Q: The target is a DUF2239 domain-containing protein from Alphaproteobacteria.

Target sequence: MPTYTAFIQDMWIATGSRDEIVATLRTVPPPPRASDLLVFDDASGRQIDFDLRESGEEADAPRPRGRPSLGVVAREVTLLPRHWDWLAAQPGGASAVLRRLVDEARKRDGSGRAGKDAAYHFLSAIAGDRPRFEEATRALYADDRDRFAALMADWPVGIRNHALALAFGGEAA

Starting minibinder: MKLITREELEKLIEELKEKGVKFTERQLLQLESNLEQQTEASNLLIYQTIAKAIPDEELREAFKKKFEKLMQ

The predicted pose of the binder on its target:
């Protein structure tokens, strides 16, 4: 389930769905300037446009007709012969097996790379001009949690802790 | 209205852990931030973060009542 995180200036105010963020923001004083509210997509760490008046999932996604969809999209892929031989031997057929393997790989991509990228994008947007930002980035990608935290020790606690949560805080949304 | 102290928050968390509640590292980091930031929303944000960690409705309601009493 995707989550978002709202900051007002350098303070971590809310994490949750769009609706949860709107609800929380209505209970706090408005930011001094509209630009002081920053909302980030937790999966990517990138800032998103967020409008309190229009809390809907606007997306402008055209609603497909009511007809059922197949749920899959065909694409051509090239694999080695031994890959095709193995897939053909699996129960359920090559397509079903490939979908399962891709889903397992996406789940296992908790190698932390996605979380580190999210932390980097977040910090680039909200803390890129802070002292030692470049050192913190190097520690992040060196997988050195203790040094990463130490380099941010004098930064606002919300920024430091959200970056730690993105990079090392377990499964991302 | 009073702001929750670190001692009160740590005690609440330990009691919930003893009752089987698990907190993710993200949740613990958010709780620490809200405790340290001491904004007007800190108590609300702490309450919401803990309540989301409690899957059992009966336990969540007991926590709500305890939290409300603590903040009187």
């Amino acid at each position: 389930m995707p989550t978002y995180t709202a900051f007002i200036q350098d303070m971590w105010i809310a994490t949750g769905s769009r609706d949860e963020i709107v609800a929380t923001l209505r209970t706090v004083p408005p930011p001094p300037r509209a630009s002081d509210l920053l909302v980030f997509d937790d999966a990517s760490g990138r800032q998103i446009d967020f409008d309190l008046r229009e809390s809907g999932e606007e997306a402008d996604a055209p609603r497909p007709r009511g007809r059922p969809s197949l749920g899959v999209v065909a694409r051509e892929v090239t694999l080695l012969p031994r890959h095709w031989d193995w897939l053909a031997a699996q129960p359920g057929g090559a397509s079903a097996v490939l979908r399962r393997l891709v889903d397992e790989a996406r789940k296992r991509d908790g190698s932390g790379r996605a979380g580190k990228d999210a932390a980097y994008h977040f910090l680039s947007a909200i803390a890129g001009d802070r002292p030692r930002f470049e050192e913190a980035t190097r520690a992040l990608y060196a997988d050195d949690r203790d040094r990463f935290a130490a380099l941010m020790a004098d930064w606002p606690v919300g920024i430091r802790n959200h970056a730690l949560a993105l990079a090392f805080g377990g499964e991302a949304a | 209205m009073k702001l929750i102290t670190r001692e009160e928050l740590e005690k609440l968390i330990e009691e919930l852990k003893e009752k089987g509640v698990k907190f993710t590292e993200r949740q613990l980091l958010q709780l620490e931030s809200n405790l340290e930031q001491q904004t007007e929303a800190s108590n609300l944000l702490i309450y919401q973060t803990i309540a989301k960690a409690i899957p059992d409705e009966e336990l969540r309601e007991a926590f709500k009542k305890k939290f409300e009493k603590l903040m009187q």

A: All structures and binding effects discussed here are computed predictions, not experimental findings.

Q: With the starting design as the template, what happens to binding when the binder carries p.Gln48His?

A: Binding probably deteriorates. Gln48, in binder helix 3, grazes target Thr24, whereas histidine finds no lasting partner. Binder Gln37 also loses its hydrogen bond to the target's Trp12 backbone and its packing against Val157, so the cost may be indirect.

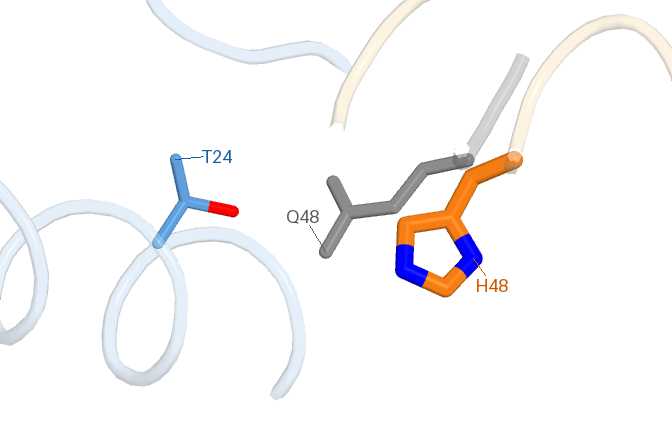
The p.Gln48His site, with the old side chain gray, the new one orange and target Thr24 blue. Only one of the repeated predictions is pictured each time, with dashes for its possible hydrogen bonds; a bond that most other predictions lack is treated as absent in the text.

Q: Give a verdict on p.Glu32Asp: tighter, looser, or the same?

A: About the same, by prediction, so the template stays. The shorter acid in helix 2 turns a glancing contact with target Asn161 into a hydrogen bond, perhaps offset by binder Arg26 losing its salt bridge to target Asp42.

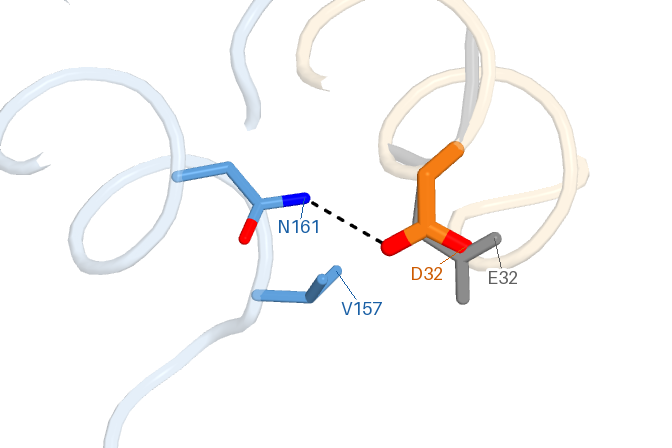
The p.Glu32Asp site with target Val157 and Asn161.

Q: Does the p.Lys52Asn variant bind more tightly than the template?

A: No, predicted binding is weaker. Lys52, in helix 3, hydrogen-bonds to the target's Thr15 backbone and forms a salt bridge with its Glu20. Asparagine keeps neither, presumably lacking the reach and charge.

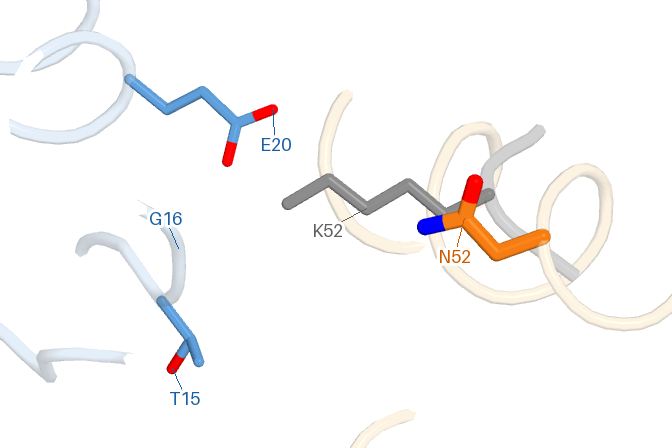
The p.Lys52Asn site with target Thr15, Gly16 and Glu20.

Q: Would p.Leu29Asn bind less well than the template?

A: Yes, far less well in the prediction. Leu29, in helix 2, rests against target Asn161, Leu164 and Ala165, and its backbone hydrogen-bonds to Asn161. With asparagine the binder cannot be placed reliably, suggesting that this patch needs a nonpolar partner.

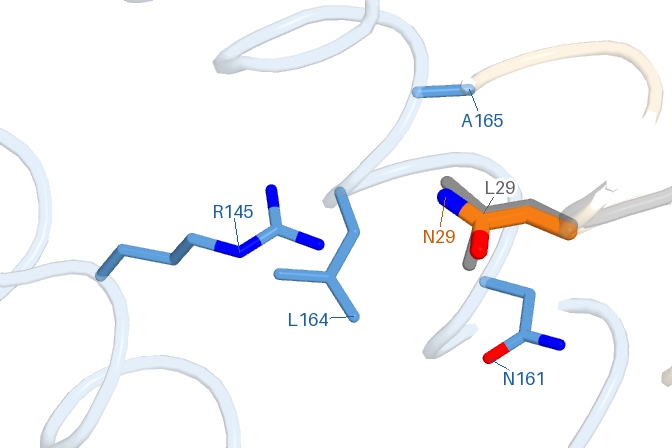
The p.Leu29Asn variant laid onto the template's pose, with target Arg145, Asn161, Leu164 and Ala165.

Q: How does binding shift, if at all, with p.Leu29Arg?

A: It is predicted to shift sharply downward. No dependable complex emerges, but a long, positive side chain plausibly suits neither leucine's nonpolar seat nor nearby target Arg145.

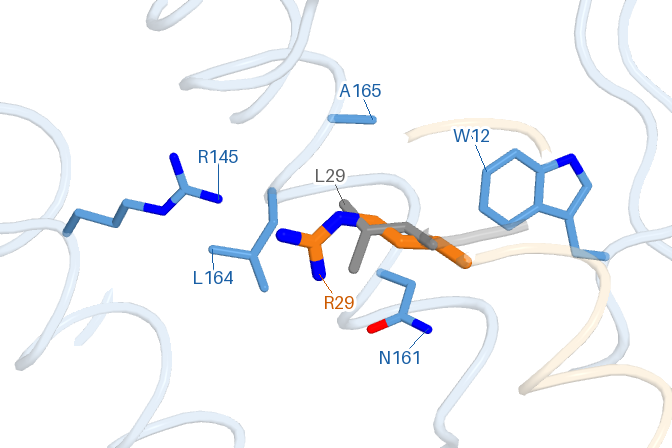
The p.Leu29Arg site with target Trp12, Arg145, Asn161, Leu164 and Ala165.

Q: What happens with p.Leu29Trp + p.Glu40Tyr?

A: Binding probably deteriorates greatly, and the binder's placement becomes uncertain. Tryptophan may be too bulky for leucine's place, but Glu40, in helix 3 against target Pro29, changes too, so neither mutation can take the blame alone.

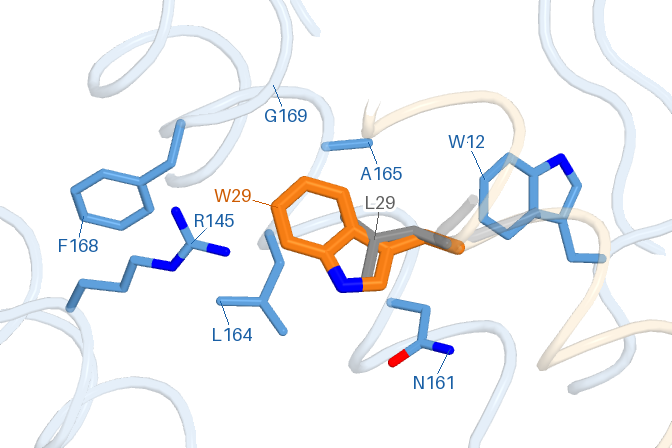
The p.Leu29Trp site with target residues including Trp12, Leu164, Ala165 and Phe168.

Q: Is p.Glu25Asp tighter, looser, or the same?

A: The same, roughly, in the model, and it isn't kept. Glu25, in helix 2, forms a salt bridge with target Arg145 and lies against Gly169. Aspartate only brushes that glycine, while binder Gln48 gains a hydrogen bond to target Thr24. The bridge appears dispensable.

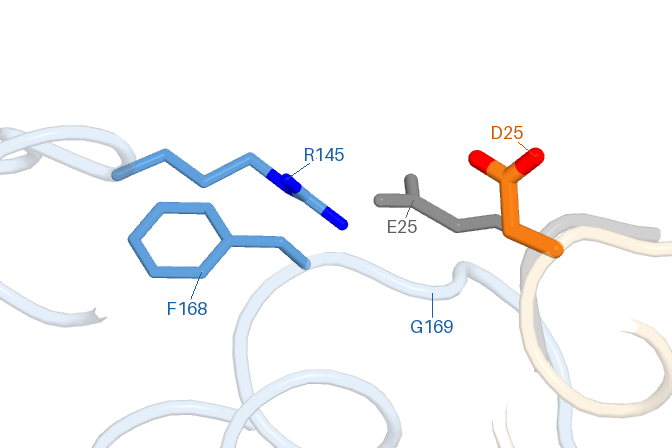
The p.Glu25Asp site with target Arg145, Phe168 and Gly169.

Q: Does p.Glu36Asn bind more tightly than the template?

A: No, modelled binding is weaker. Glu36, in helix 2, leans on target Val157, which the shorter asparagine hardly reaches and binder Gln37 also releases. A new salt bridge from binder Glu32 to target Arg160 apparently cannot compensate.

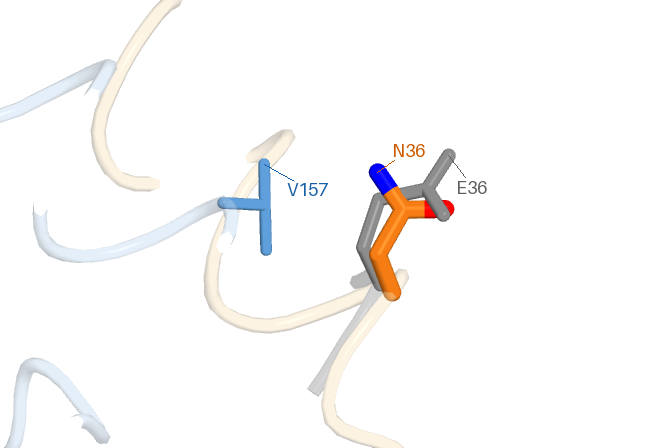
The p.Glu36Asn site with target Val157.

Q: Would p.Glu25Ile bind less well?

A: Yes, less well, as modelled. Isoleucine gives up the bridge to target Arg145 but touches target Gly169, Glu171 and Ala173, adding a hydrogen bond between its backbone and Glu171's. Since aspartate loses the bridge harmlessly, the contacts don't explain the decline; negative charge may matter here.

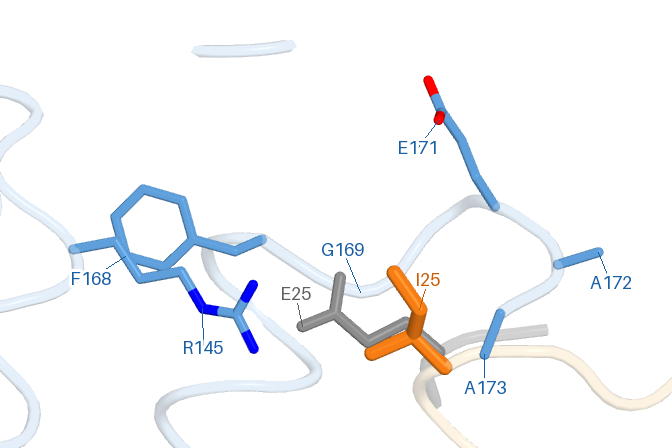
The p.Glu25Ile site with target residues including Arg145, Gly169, Glu171 and Ala173.

Q: Can you tell me how binding shifts with p.Asn43Gln?

A: The predicted shift is downward, though neither side chain at this helix 3 position holds onto the target. Binder Gln30 and Asn34 gain hydrogen bonds to the target backbone, and binder Ser33 meets target Val157. However, binder Gln37 lets go of target Trp12 and Val157, which may outweigh those gains.

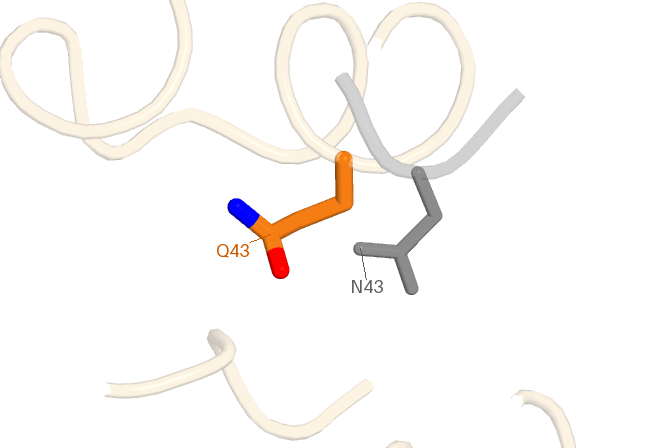
The p.Asn43Gln site, with no target residue close enough to draw.

Q: What happens when the binder carries p.Gln30Asp + p.Leu45Tyr?

A: Binding probably deteriorates severely. In the template, Gln30 of helix 2 sits against target Trp12, and Leu45 of helix 3 against target Ile13. The variant has no trustworthy bound arrangement. Added charge, added bulk or both could disturb the fit along this target strand.

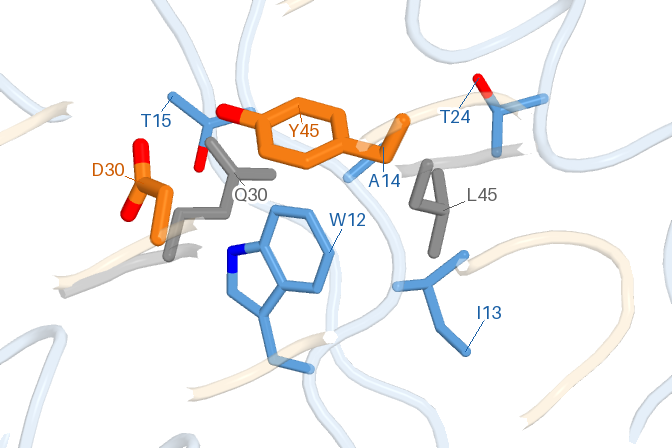
The p.Gln30Asp + p.Leu45Tyr sites with target Trp12, Ile13, Ala14, Thr15 and Thr24.

Q: What is the verdict on p.Leu29Met?

A: Looser, by prediction. Methionine keeps leucine's contacts with target Asn161, Leu164 and Ala165, but binder Gln37 slips off target Val157. Being nonpolar seems insufficient; leucine's branched shape may seat the helix better.

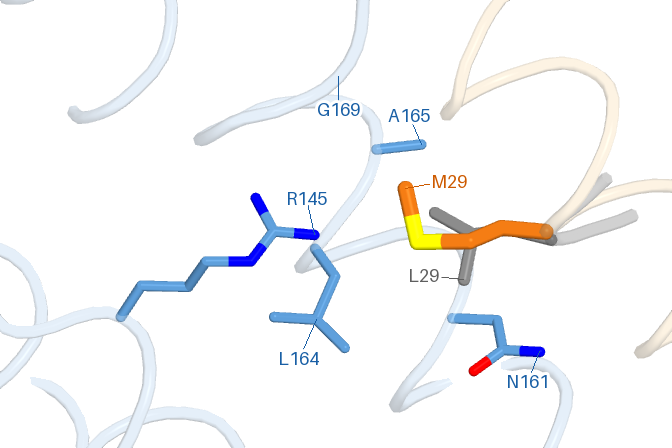
The p.Leu29Met site with target residues including Asn161, Leu164 and Ala165.

Q: Does p.Arg26Leu bind more tightly than the template?

A: No, binding is expected to weaken. Leucine at this helix 2 position still meets target Ala165 and adds Trp12, but cannot form arginine's salt bridge to target Asp42. That bridge also vanishes without net cost in p.Glu32Asp, so its loss may be only part of the reason.

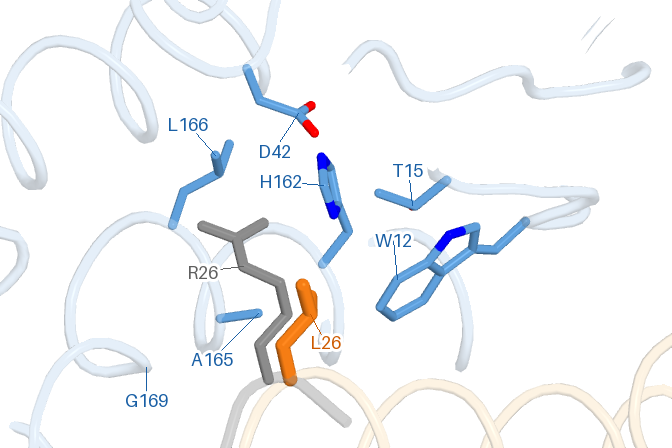
The p.Arg26Leu site with target residues including Trp12, Asp42 and Ala165.

Q: Would p.Leu45Ala bind less well than the template?

A: No, it is predicted to bind better, and becomes the template. Alanine still touches target Ile13, and its small size may let the helices settle closer. Binder Gln30 and Asn34 gain hydrogen bonds to the backbone of target Ile13 and Trp12, respectively, and binder Ser33 reaches target Val157. These gains match those of p.Asn43Gln, but here binder Gln37 loses its Trp12 bond while staying on Val157.

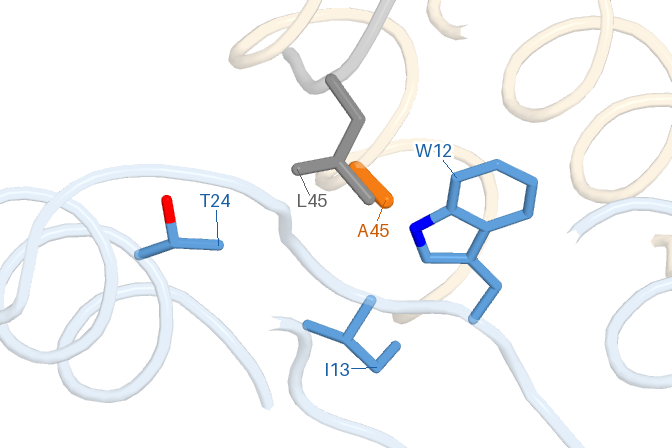
The p.Leu45Ala site with target Trp12, Ile13 and Thr24.

Q: How does binding shift, if at all, on adding p.Gln37Glu?

A: It shifts upward in the prediction, so this mutation joins the template. Glutamate, in helix 2, preserves the packing against target Met11 and Val157 but drops a hydrogen bond to the target's Asp10 backbone. The contacts don't account for the improvement.

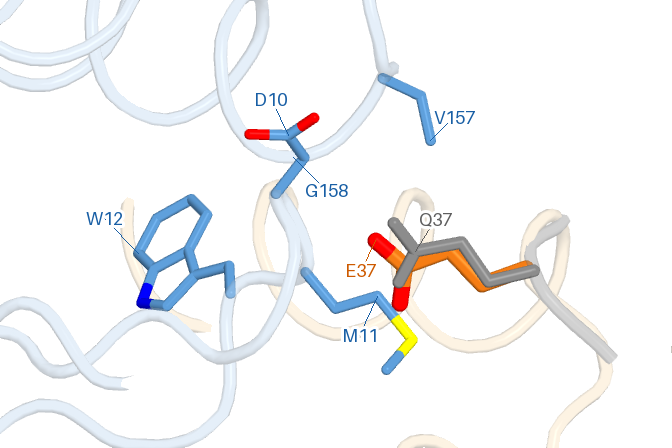
The p.Gln37Glu site with target Asp10, Met11, Trp12, Val157 and Gly158.

Q: What happens to binding with p.Ser33Leu?

A: It probably deteriorates greatly. Ser33, in helix 2, fits against target Val157 and Asn161. With leucine no convincing complex appears, likely because there is little room for a larger side chain.

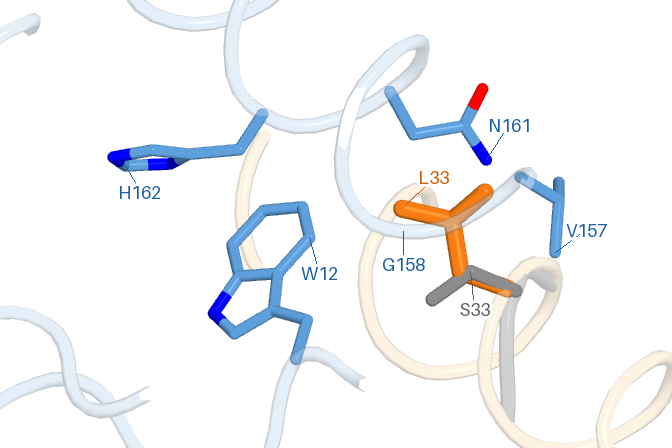
The p.Ser33Leu variant laid onto the template's pose, with target residues including Trp12, Val157 and Asn161.

Q: Give a verdict on p.Gln30Val: tighter, looser, or the same?

A: Much looser, as computed. Valine still contacts target Trp12 but has no amide to hydrogen-bond with the backbone of Trp12 and Ile13. Binder Glu25, Arg26 and Leu29 also lose polar links to target Arg145, Thr3 and Asn161, respectively. New hydrogen bonds to target His162 and Asn161 seem a poor exchange.

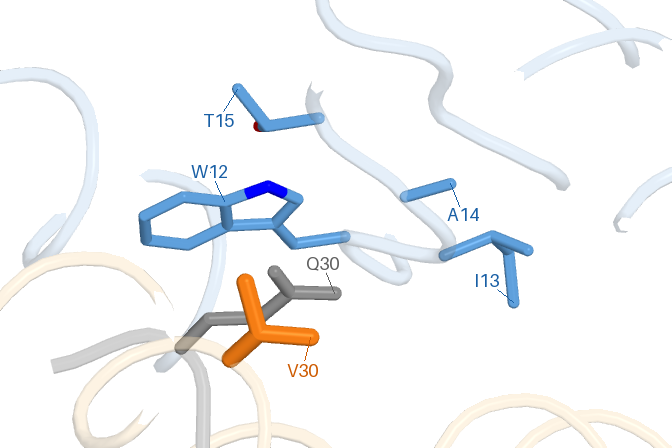
The p.Gln30Val site with target Trp12, Ile13, Ala14 and Thr15.

Q: Does p.Leu44Ile + p.Gln48His bind more tightly than the template?

A: Yes, predicted binding is tighter, and both mutations are kept. In helix 3, Ile44 retains leucine's contact with target Val28 and adds Thr27, while His48 stays against target Thr24 and gains a hydrogen bond to Thr27. Histidine alone is unfavorable in the starting design, so context may matter, but this trial cannot divide the credit.

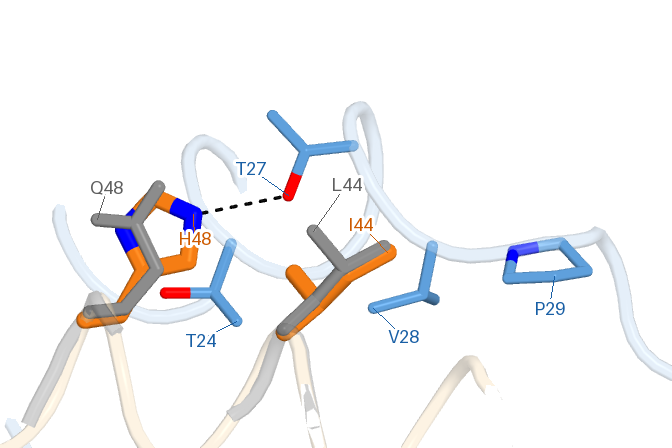
The p.Leu44Ile + p.Gln48His sites with target Thr24, Thr27, Val28 and Pro29.

Q: Which design is best overall?

A: The one carrying p.Gln37Glu + p.Leu44Ile + p.Leu45Ala + p.Gln48His. It is predicted to bind far better than the start, with a confidently modelled interface.

Final sequence: MKLITREELEKLIEELKEKGVKFTERQLLQLESNLEEQTEASNIAIYHTIAKAIPDEELREAFKKKFEKLMQ

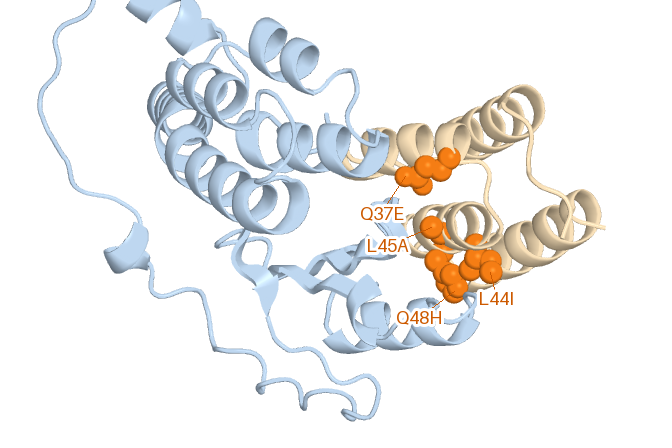
The final complex, with the target pale blue, the binder pale orange and the changed side chains as orange spheres.

Q: What does this target want from a binder?

A: The predictions favor close packing against the target's strand around Trp12 and its helix from Val157 to Ala165. On binder helix 2, that means leucine at 29, glutamine at 30 and asparagine at 34 to bond with the strand's backbone, a small residue at 33, and glutamates at 36 and 37 reaching target Val157. An acid at 25 and arginine at 26 are also preferred.

On binder helix 3, they favor a small alanine at 45, isoleucine at 44 together with histidine at 48 beside target Thr27, and lysine at 52 opposite target Glu20.

They argue against replacing binder Leu29, crowding position 33, removing the amide at 30, or shortening the side chains at 36 and 52. Extra contacts alone do not ensure better predicted binding.